# Editing a minibinder against a bacterial Asp23/Gls24 family envelope stress response protein

Target: MGKEIINHLGKIEISEEVISTIAGATAVECYGLVGMASRKITDGVADLLGRENLARGVVVTIQDNEVIIDLYIIVGYGVKISEVAASVMERVRYTTEKLTGLNVSQVNVNVKGVRVLE

Starting binder: SERRRRYTVRGNRFRIRDTEDNGNYMIIRFILKGNKVYPTITLSQPKGTSFDFPANVFPRYDPDTRELIVTLYDSDDNEEVIRLKKQ

Here is the predicted structure of the unmutated complex.
């Protein structure tokens, strides 16, 4: 079950799937990311998710009118990981709040791998 | 923010956890398979906070000393070296 929003336009229900889709699509546009990662690791390697499955690299928790977003990503070789992660977290928080009107209280990033950028 | 650091070593698994008073944290987990080290990193940022965590992490395992050697660089390229003895 998603989150209900009441605003001047009426009542809107925002599903966790909608939030995950926004977050995944936003994240992959950020500099330094190769893409979203599967949450499952096989032989020390996380799979890179295709464009139709980006939301599977996102976990959304809604509690007390607050949204927590967990991102699973693969970053480019040679990037400054904490700087890329900070940028991704801020971009995802901003875009999600802008598009949904929800309060995103926390964004977490799980770097599951490093790949060569193409 | 004041930062506290904790280390955990259990078999082939190593962990460095940095927590700041503002609720930010970074957890670096290392899995040793043979002599290869596989890091994963979790970073968490509450709204309205800024990071002050290492920018780069370079792990390696020395089988002669049985130590995981982790080199951290901050955003100013200052180096810190951490050695964790394998149990």
């Amino acid at each position: 079950m998603g989150k209900e929003i009441i605003n001047h336009l009426g009542k809107i229900e925002i599903s966790e799937e909608v939030i995950s889709t926004i977050a995944g699509a936003t994240a992959v546009e950020c500099y330094g990311l190769v893409g979203m990662a599967s949450r499952k690791i096989t032989d020390g390697v996380a799979d890179l998710l295709g464009r139709e499955n980006l939301a599977r690299g996102v976990v959304v928790t809604i509690q007390d009118n607050e949204v927590i977003i967990d991102l699973y990503i693969i970053v480019g070789y040679g990037v400054k990981i904490s700087e890329v992660a900070a940028s991704v977290m801020e971009r995802v928080r901003y875009t999600t709040e802008k598009l949904t009107g929800l309060n995103v209280s926390q964004v977490n990033v799980n770097v599951k791998g490093v790949r060569v950028l193409e | 923010s004041e930062r506290r650091r904790r280390y955990t070593v259990r078999g082939n698994r190593f962990r460095i956890r940095d927590t700041e008073d503002n609720g930010n944290y970074m957890i670096i987990r290392f899995i040793l398979k043979g002599n290869k080290v596989y890091p994963t990193i979790t970073l968490s940022q509450p709204k309205g906070t800024s990071f002050d965590f290492p920018a780069n992490v370079f792990p390696r395992y020395d089988p002669d000393t049985r130590e995981l050697i982790v080199t951290l660089y901050d955003s100013d390229d200052n180096e810190e070296v951490i050695r964790l003895k394998k149990q």

All structures and binding outcomes here were predicted by computer, and none was measured.

## Variant 1: L43F

Binder Leu43, on strand 4, rested against the target's helical Ser82 and Ala85 and paired its backbone with target Val109. With L43F, predicted affinity improved over the starting design, making this the baseline.

Phe43 kept those contacts and also reached target Ile81, Met89 and Val111, although binder Ala55 lost its backbone hydrogen bond to target Ser82. The ring probably filled the hydrophobic space between the target's helix and strand more fully.

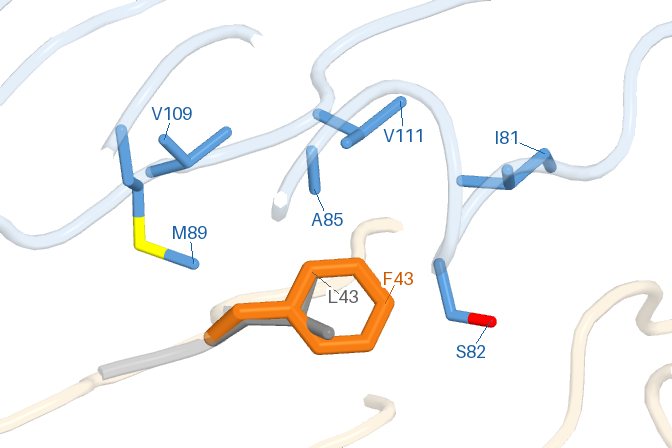
L43F, with the old side chain gray, the new one orange, and target Ile81, Ser82, Ala85, Met89, Val109 and Val111 blue. In every panel, a dashed line is a polar contact in that particular model; a bond that most other predictions lack is treated as absent in the text.

## Variant 2: P46R

Binder Pro46, on strand 4, only grazed target Arg93, Ser105 and Gln106. Once P46R was in place, the binder was predicted to bind more tightly, and the baseline became L43F+P46R.

Arg46 made equally faint contact, so direct interactions don't explain the gain. Binder Ala55 recovered its backbone bond to target Ser82, and removing proline may have let the strand settle better.

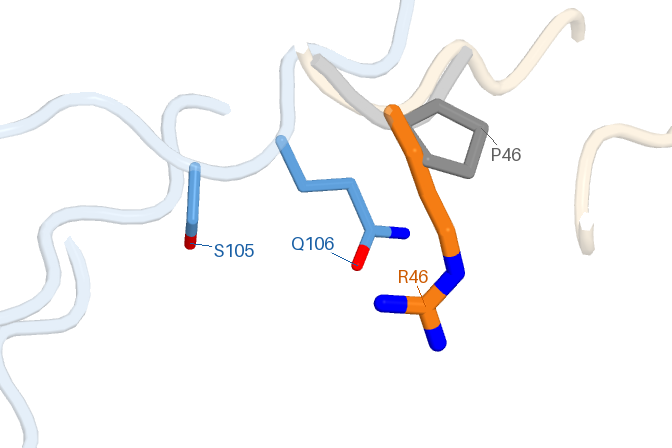
P46R beside target Ser105 and Gln106.

## Variant 3: Q45P

Binder Gln45, on strand 4, lay against target Met89 and hydrogen-bonded through its backbone to target Arg93 and Val107. Q45P amounted to a large downgrade in predicted binding and was dropped.

Pro45 still touched target Met89 and gained a backbone bond to Gln106, but both earlier bonds vanished, as did binder Lys47's pairing with target Ser105. Proline has no amide hydrogen to donate, so it likely disrupted the pairing between the two proteins' strands.

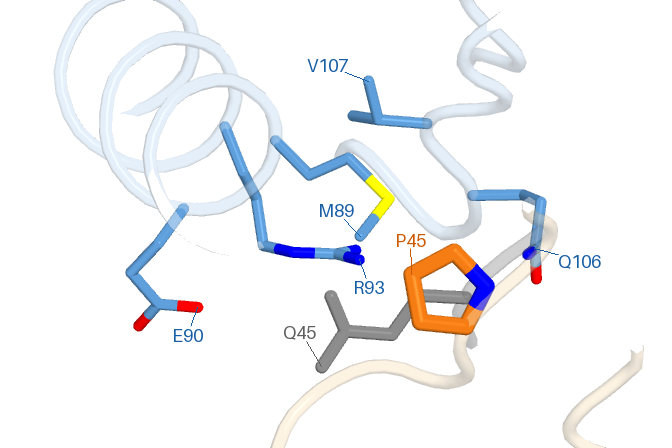
Q45P among target Met89, Glu90, Arg93, Gln106 and Val107.

## Variant 4: F43M

In the baseline, binder Phe43 nestled among target Ile81, Ser82, Ala85 and Val111. Swapping in F43M gave a weaker predicted binder, so phenylalanine stayed.

Met43 kept the backbone bond to target Val109 but, like the original leucine, packed only against Ser82 and Ala85. A flexible hydrophobic chain apparently could not replace the ring's breadth.

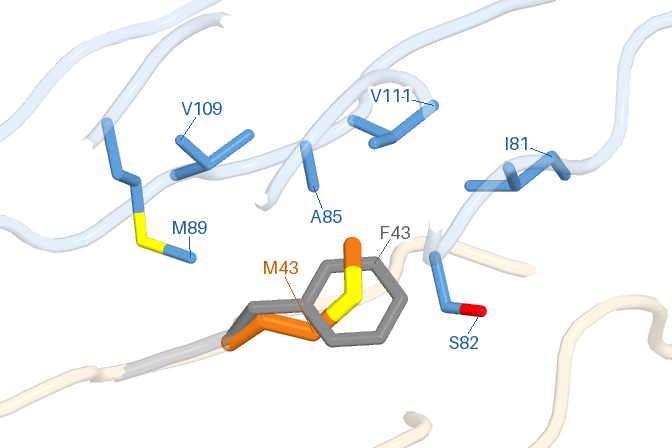
F43M with target Ile81, Ser82, Ala85, Met89, Val109 and Val111.

## Variant 5: I41L

Binder Ile41, on strand 4, touched target Ile81 and paired its backbone with target Val111. Grafting I41L onto the baseline left its predicted grip about the same, and the edit was not kept.

Leu41 preserved both contacts and added packing against target Val111. Either of these equally sized hydrophobic side chains seemed to serve.

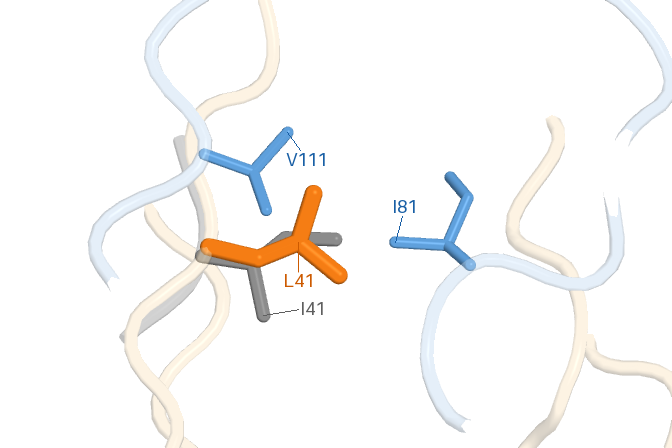
I41L next to target Ile81 and Val111.

## Variant 6: F43W

F43W enlarged the binder ring that sat against target Ile81, Ser82, Ala85 and Val111. Predicted affinity diminished versus the baseline, which kept Phe43.

Trp43 touched the same residues, but binder Ile41 lost contact with target Ile81. The larger ring may have crowded its neighbor, leaving phenylalanine the best fit of the four residues tried here.

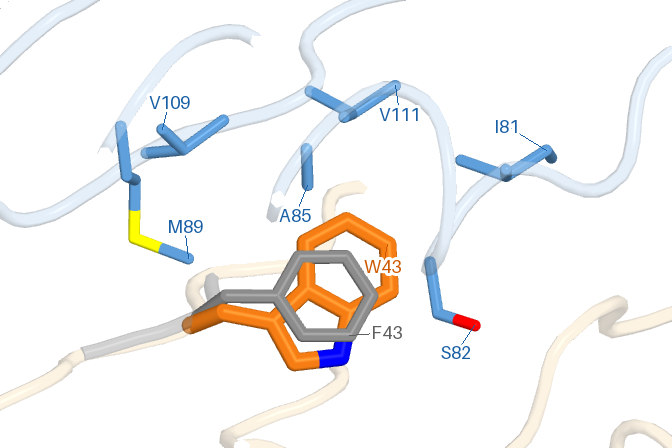
F43W with target Ile81, Ser82, Ala85, Met89, Val109 and Val111.

## Variant 7: S44L+R46L

On strand 4, binder Ser44 hydrogen-bonded to target Gln106 and Asn108, while binder Arg46 only brushed target Arg93, Ser105 and Gln106. With S44L+R46L in place, the binder was predicted to bind far more loosely, and both edits were discarded.

No reliable binding pose emerged. Leucine cannot make serine's side-chain hydrogen bonds, which is a plausible cause, but the two edits' effects cannot be separated.

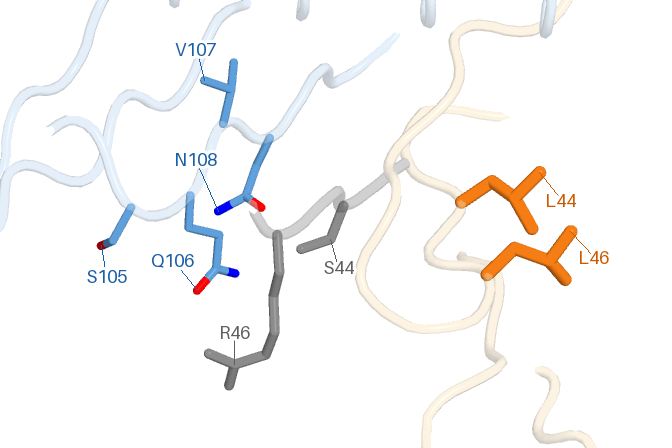
S44L+R46L laid onto the baseline pose, with target Ser105, Gln106, Val107 and Asn108.

## Variant 8: A55S

Binder Ala55, on strand 5, leaned on target Lys80 and made backbone-to-backbone bonds with target Ile81 and Ser82. A55S counted as a downgrade to predicted binding, so alanine stayed.

Ser55 still touched target Lys80 and bonded to Glu83, and binder Phe43 reached target Met89, but both backbone bonds were gone. The hydroxyl may have drawn the segment out of its pairing position.

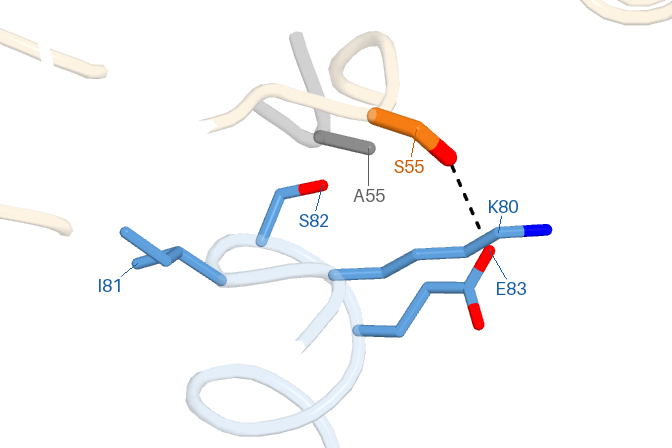
A55S near target Lys80, Ile81, Ser82 and Glu83.

## Variant 9: F51W

Binder Phe51, in a loop, covered Ser82, Ala86 and Met89 on the target's helix. With F51W swapped in, the design ended up a much weaker predicted binder and was set aside.

Trp51 retained target Ala86 and Met89 but lost Ser82, as did the backbone of binder Phe53. Although binder Phe43 gained target Met89, the extra bulk probably displaced the loop.

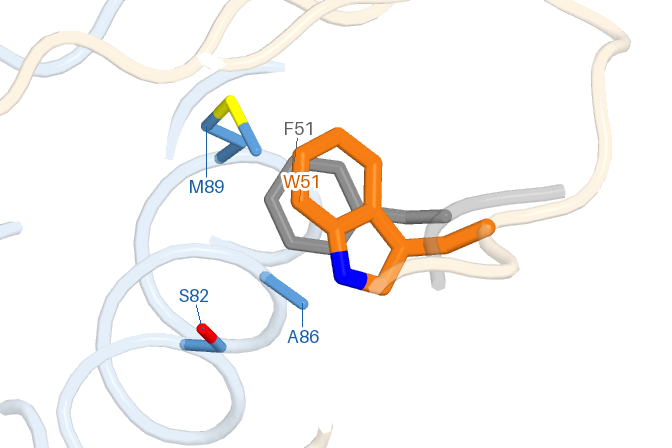
F51W against target Ser82, Ala86 and Met89.

## Variant 10: S44H+Q45Y

Binder Ser44 bonded to target Gln106 and Asn108, and binder Gln45 contacted target Met89, Arg93 and Val107. Grafting S44H+Q45Y onto the baseline greatly loosened its predicted grip, and neither edit was kept.

The complex could not be modelled with confidence. Two bulky rings may have obstructed strand pairing, though either edit alone could have been responsible.

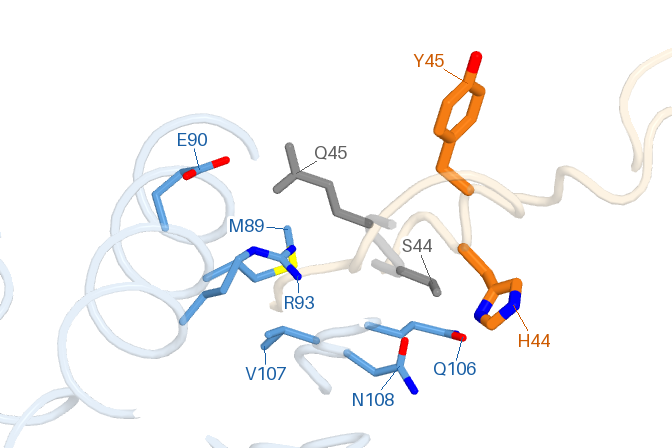
S44H+Q45Y laid onto the baseline pose, with target Met89, Glu90, Arg93, Gln106, Val107 and Asn108.

## Variant 11: K47V

Binder Lys47, in a loop, formed a salt bridge with target Glu97. It also lay along target Arg93 and Ser105, hydrogen-bonded to Asn103 and paired backbones with Ser105. With K47V, predicted affinity fell far below the baseline, so lysine stayed.

There was no dependable pose to inspect. Short, neutral valine presumably lacked the reach and charge that this polar patch favored.

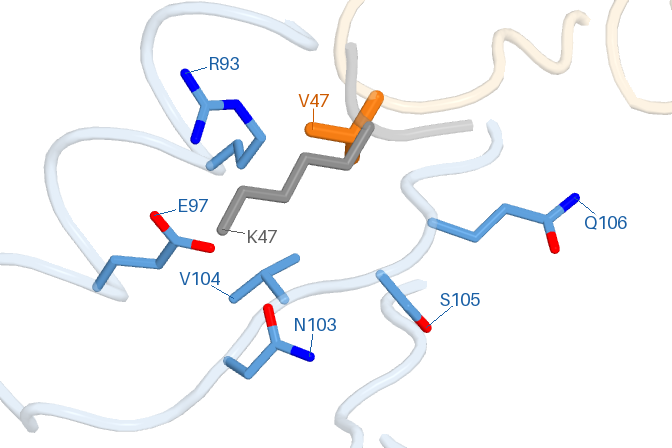
K47V with target Arg93, Glu97, Asn103, Val104, Ser105 and Gln106.

## Variant 12: P54Y+A55D

The backbone of binder loop residue Pro54 bonded to target Ser82, while binder Ala55 touched target Lys80 and paired with Ile81 and Ser82. Once P54Y+A55D was introduced, modelled binding was much looser, and the baseline stood.

Tyr54 scarcely reached target Ser82, and binder Phe53 lost its bond to that residue. Asp55 touched target Lys80 and Ser82 and bonded to the backbone of Ile81 and Ser82, but no longer through its own backbone. Losing that pairing likely hurt, though neither edit was tested alone.

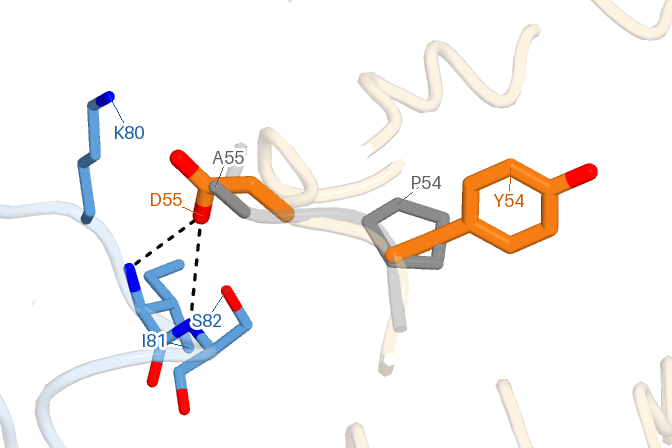
P54Y+A55D beside target Lys80, Ile81 and Ser82.

## Variant 13: F53T

Binder Phe53, in a loop, contacted the target only through a backbone bond to Ser82. F53T proved a major downgrade to predicted binding and was dropped.

Thr53 merely skimmed target Ser82, and binder Phe51 came away from target Ala86 and Met89. The ring at position 53 may therefore have supported the loop's shape.

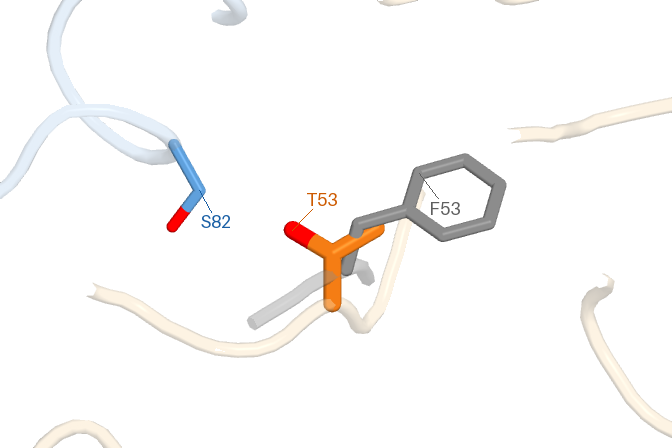
F53T near target Ser82.

## Variant 14: F53W+S75E

Binder loop residues Phe53 and Ser75 bonded through their backbones to target Ser82 and Lys80, respectively. Swapping in F53W+S75E left the design predicted to bind much like the baseline, and the pair was not carried forward.

Both bonds survived, consistent with another aromatic residue supporting the loop. Glu75 added a hydrogen bond to target Ser82 but sat near the like-charged target Glu83, so gain and repulsion may have cancelled.

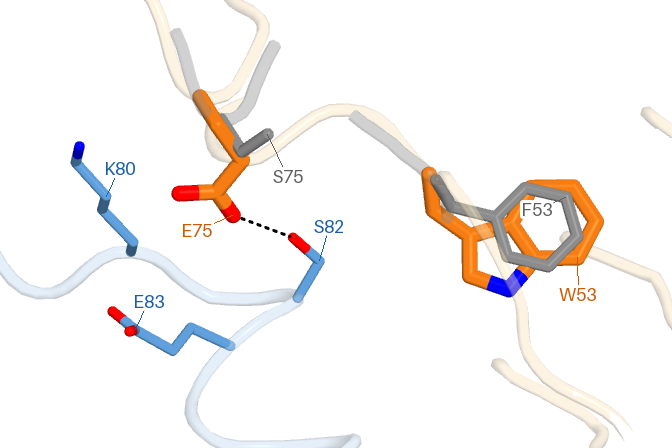
F53W+S75E with target Lys80, Ser82 and Glu83.

## Variant 15: I41V+N56F

Binder Ile41 touched target Ile81 and paired with Val111, while binder Asn56, on strand 5, grazed target Val79, Lys80 and Ile81. Adding I41V+N56F to the baseline sharply loosened its predicted grip, and both edits were discarded.

Val41 packed against target Val111 instead of Ile81. Phe56 touched target Ile81 and Ser82 and took over binder Ala55's backbone bond to Ile81. Binder Phe43 shifted from target Val111 to Met89 and Val109, and binder Phe53 lost its bond to target Ser82. The rearrangement apparently cost more than it gained, with each edit's share unknown.

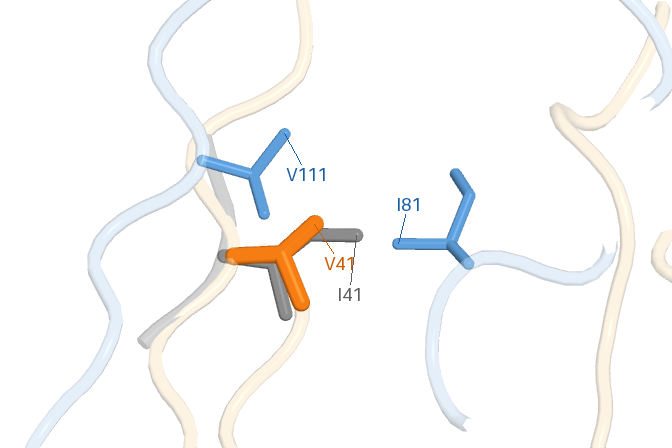
The I41V edit beside target Ile81 and Val111.

## Variant 16: T42N+F53S

Binder Thr42, on strand 4, hydrogen-bonded to target Asn110, and binder Phe53's backbone bonded to target Ser82. Predicted affinity for T42N+F53S was greatly diminished versus the baseline, so neither edit was kept.

The binder's placement was too uncertain to assign contacts. Losing the ring at 53 may have sufficed, as with F53T, so this said little about Asn42.

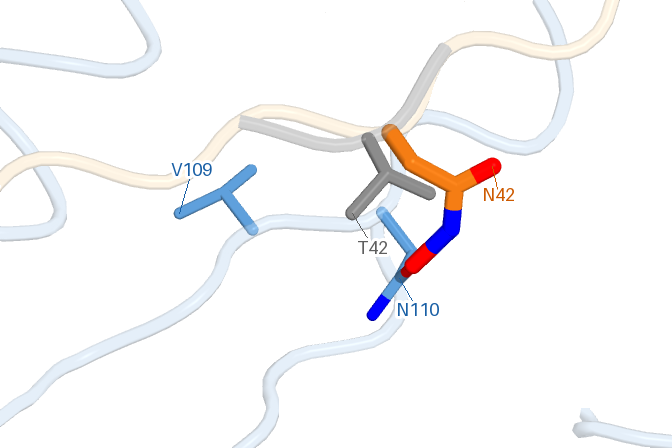
The T42N edit beside target Val109 and Asn110.

## Variant 17: A55K

Binder Ala55 sat against target Lys80 and paired backbones with Ile81 and Ser82. Once it carried A55K, the binder was expected to bind far more loosely, and alanine stayed.

Lys55 touched target Lys80 and Glu83, placing two positive charges close together, and the backbone pairing disappeared. Despite some new packing elsewhere, binder Phe51 lost target Ala86 and Met89. Repulsion may have contributed, but the serine and aspartate variants also lost the pairing, suggesting little room for larger polar residues.

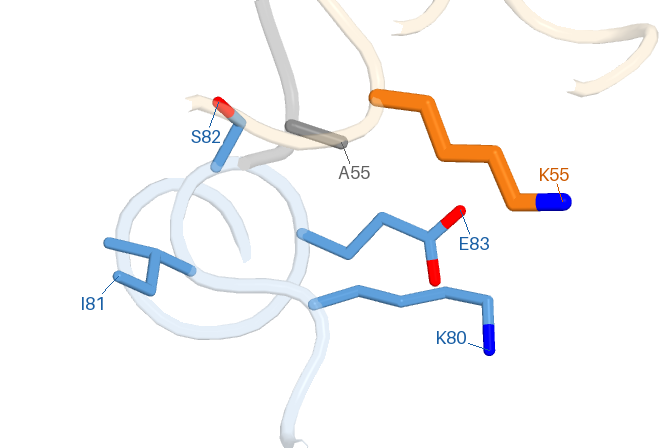
A55K near target Lys80, Ile81, Ser82 and Glu83.

## Variant 18: I31L+Y38F

Binder Ile31, on strand 3, had no consistent target contact, and binder Tyr38, on strand 4, only brushed target Gly44. I31L+Y38F was an upgrade to predicted binding, and both edits joined the baseline.

Leu31 still made no lasting contact, whereas Phe38 settled against target loop residues Asp43 and Gly44. Removing the hydroxyl may have let the ring approach more closely, but an indirect contribution from Leu31 cannot be excluded.

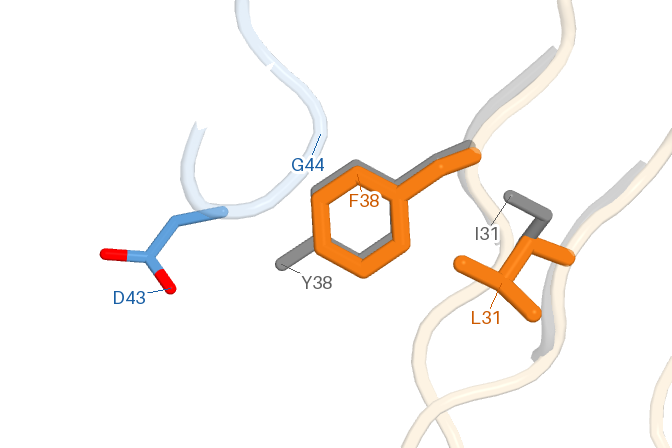
I31L+Y38F with target Asp43 and Gly44.

## Variant 19: N12D+F51L

Binder Asn12, in a loop, made no regular target contact, while binder Phe51 covered target Ala86 and Met89. Swapping in N12D+F51L produced a far weaker predicted binder, and the baseline stood.

Asp12 likewise lacked regular contact, and Leu51 kept both partners, so the contacts don't explain the drop. Leucine may have covered the helix less well, or the added charge may have acted indirectly.

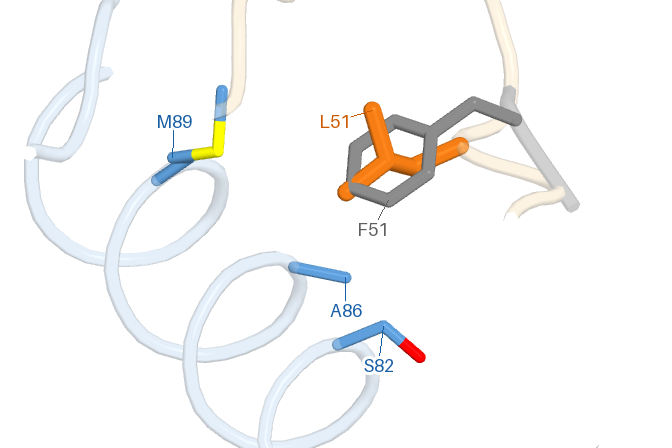
The F51L edit against target Ser82, Ala86 and Met89.

## What this target wants from a binder

The best design was L43F+P46R+I31L+Y38F. Its interface was confidently modelled, and it was predicted to bind far better than the starting design.

Final binder: SERRRRYTVRGNRFRIRDTEDNGNYMIIRFLLKGNKVFPTITFSQRKGTSFDFPANVFPRYDPDTRELIVTLYDSDDNEEVIRLKKQ

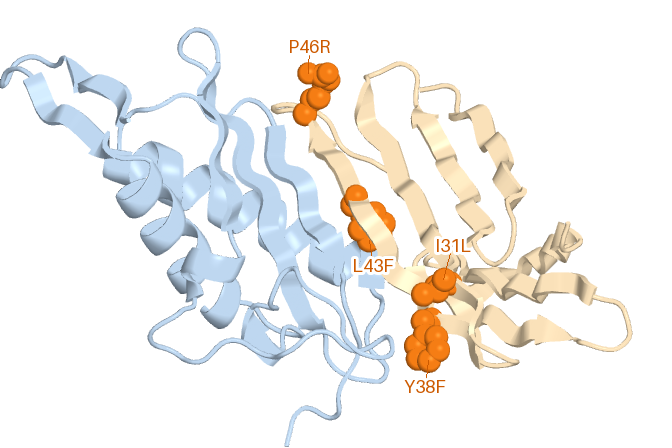
The final complex, with the target pale blue, the binder pale orange, and side chains that differ from the start as orange spheres.

The predictions favored a binder strand paired with the target's strand, with binder positions 41, 43, 45 and 47 making backbone bonds to target Val111, Val109, Val107 and Ser105. The hydrophobic face did best with phenylalanine at 43 and accepted isoleucine or leucine at 41. Polar contacts came from binder Thr42 and Ser44, neither edited alone, and from the long, positive Lys47 reaching target Glu97.

Around the target's helix, the predictions favored binder Phe51, an aromatic residue at 53 and a small alanine at 55. Binder Asp77, never edited, formed a salt bridge with target Lys80. Arginine was preferred to proline at binder position 46, and Phe38 with Leu31 helped as a pair.

The predictions argued against proline in the pairing strand, tryptophan at 43 or 51, a short neutral residue at 47, small polar residues at 53, and polar or charged residues at 55. Larger residues at 44 also fared poorly, though only in paired edits. New side-chain contacts seldom made up for lost backbone hydrogen bonds.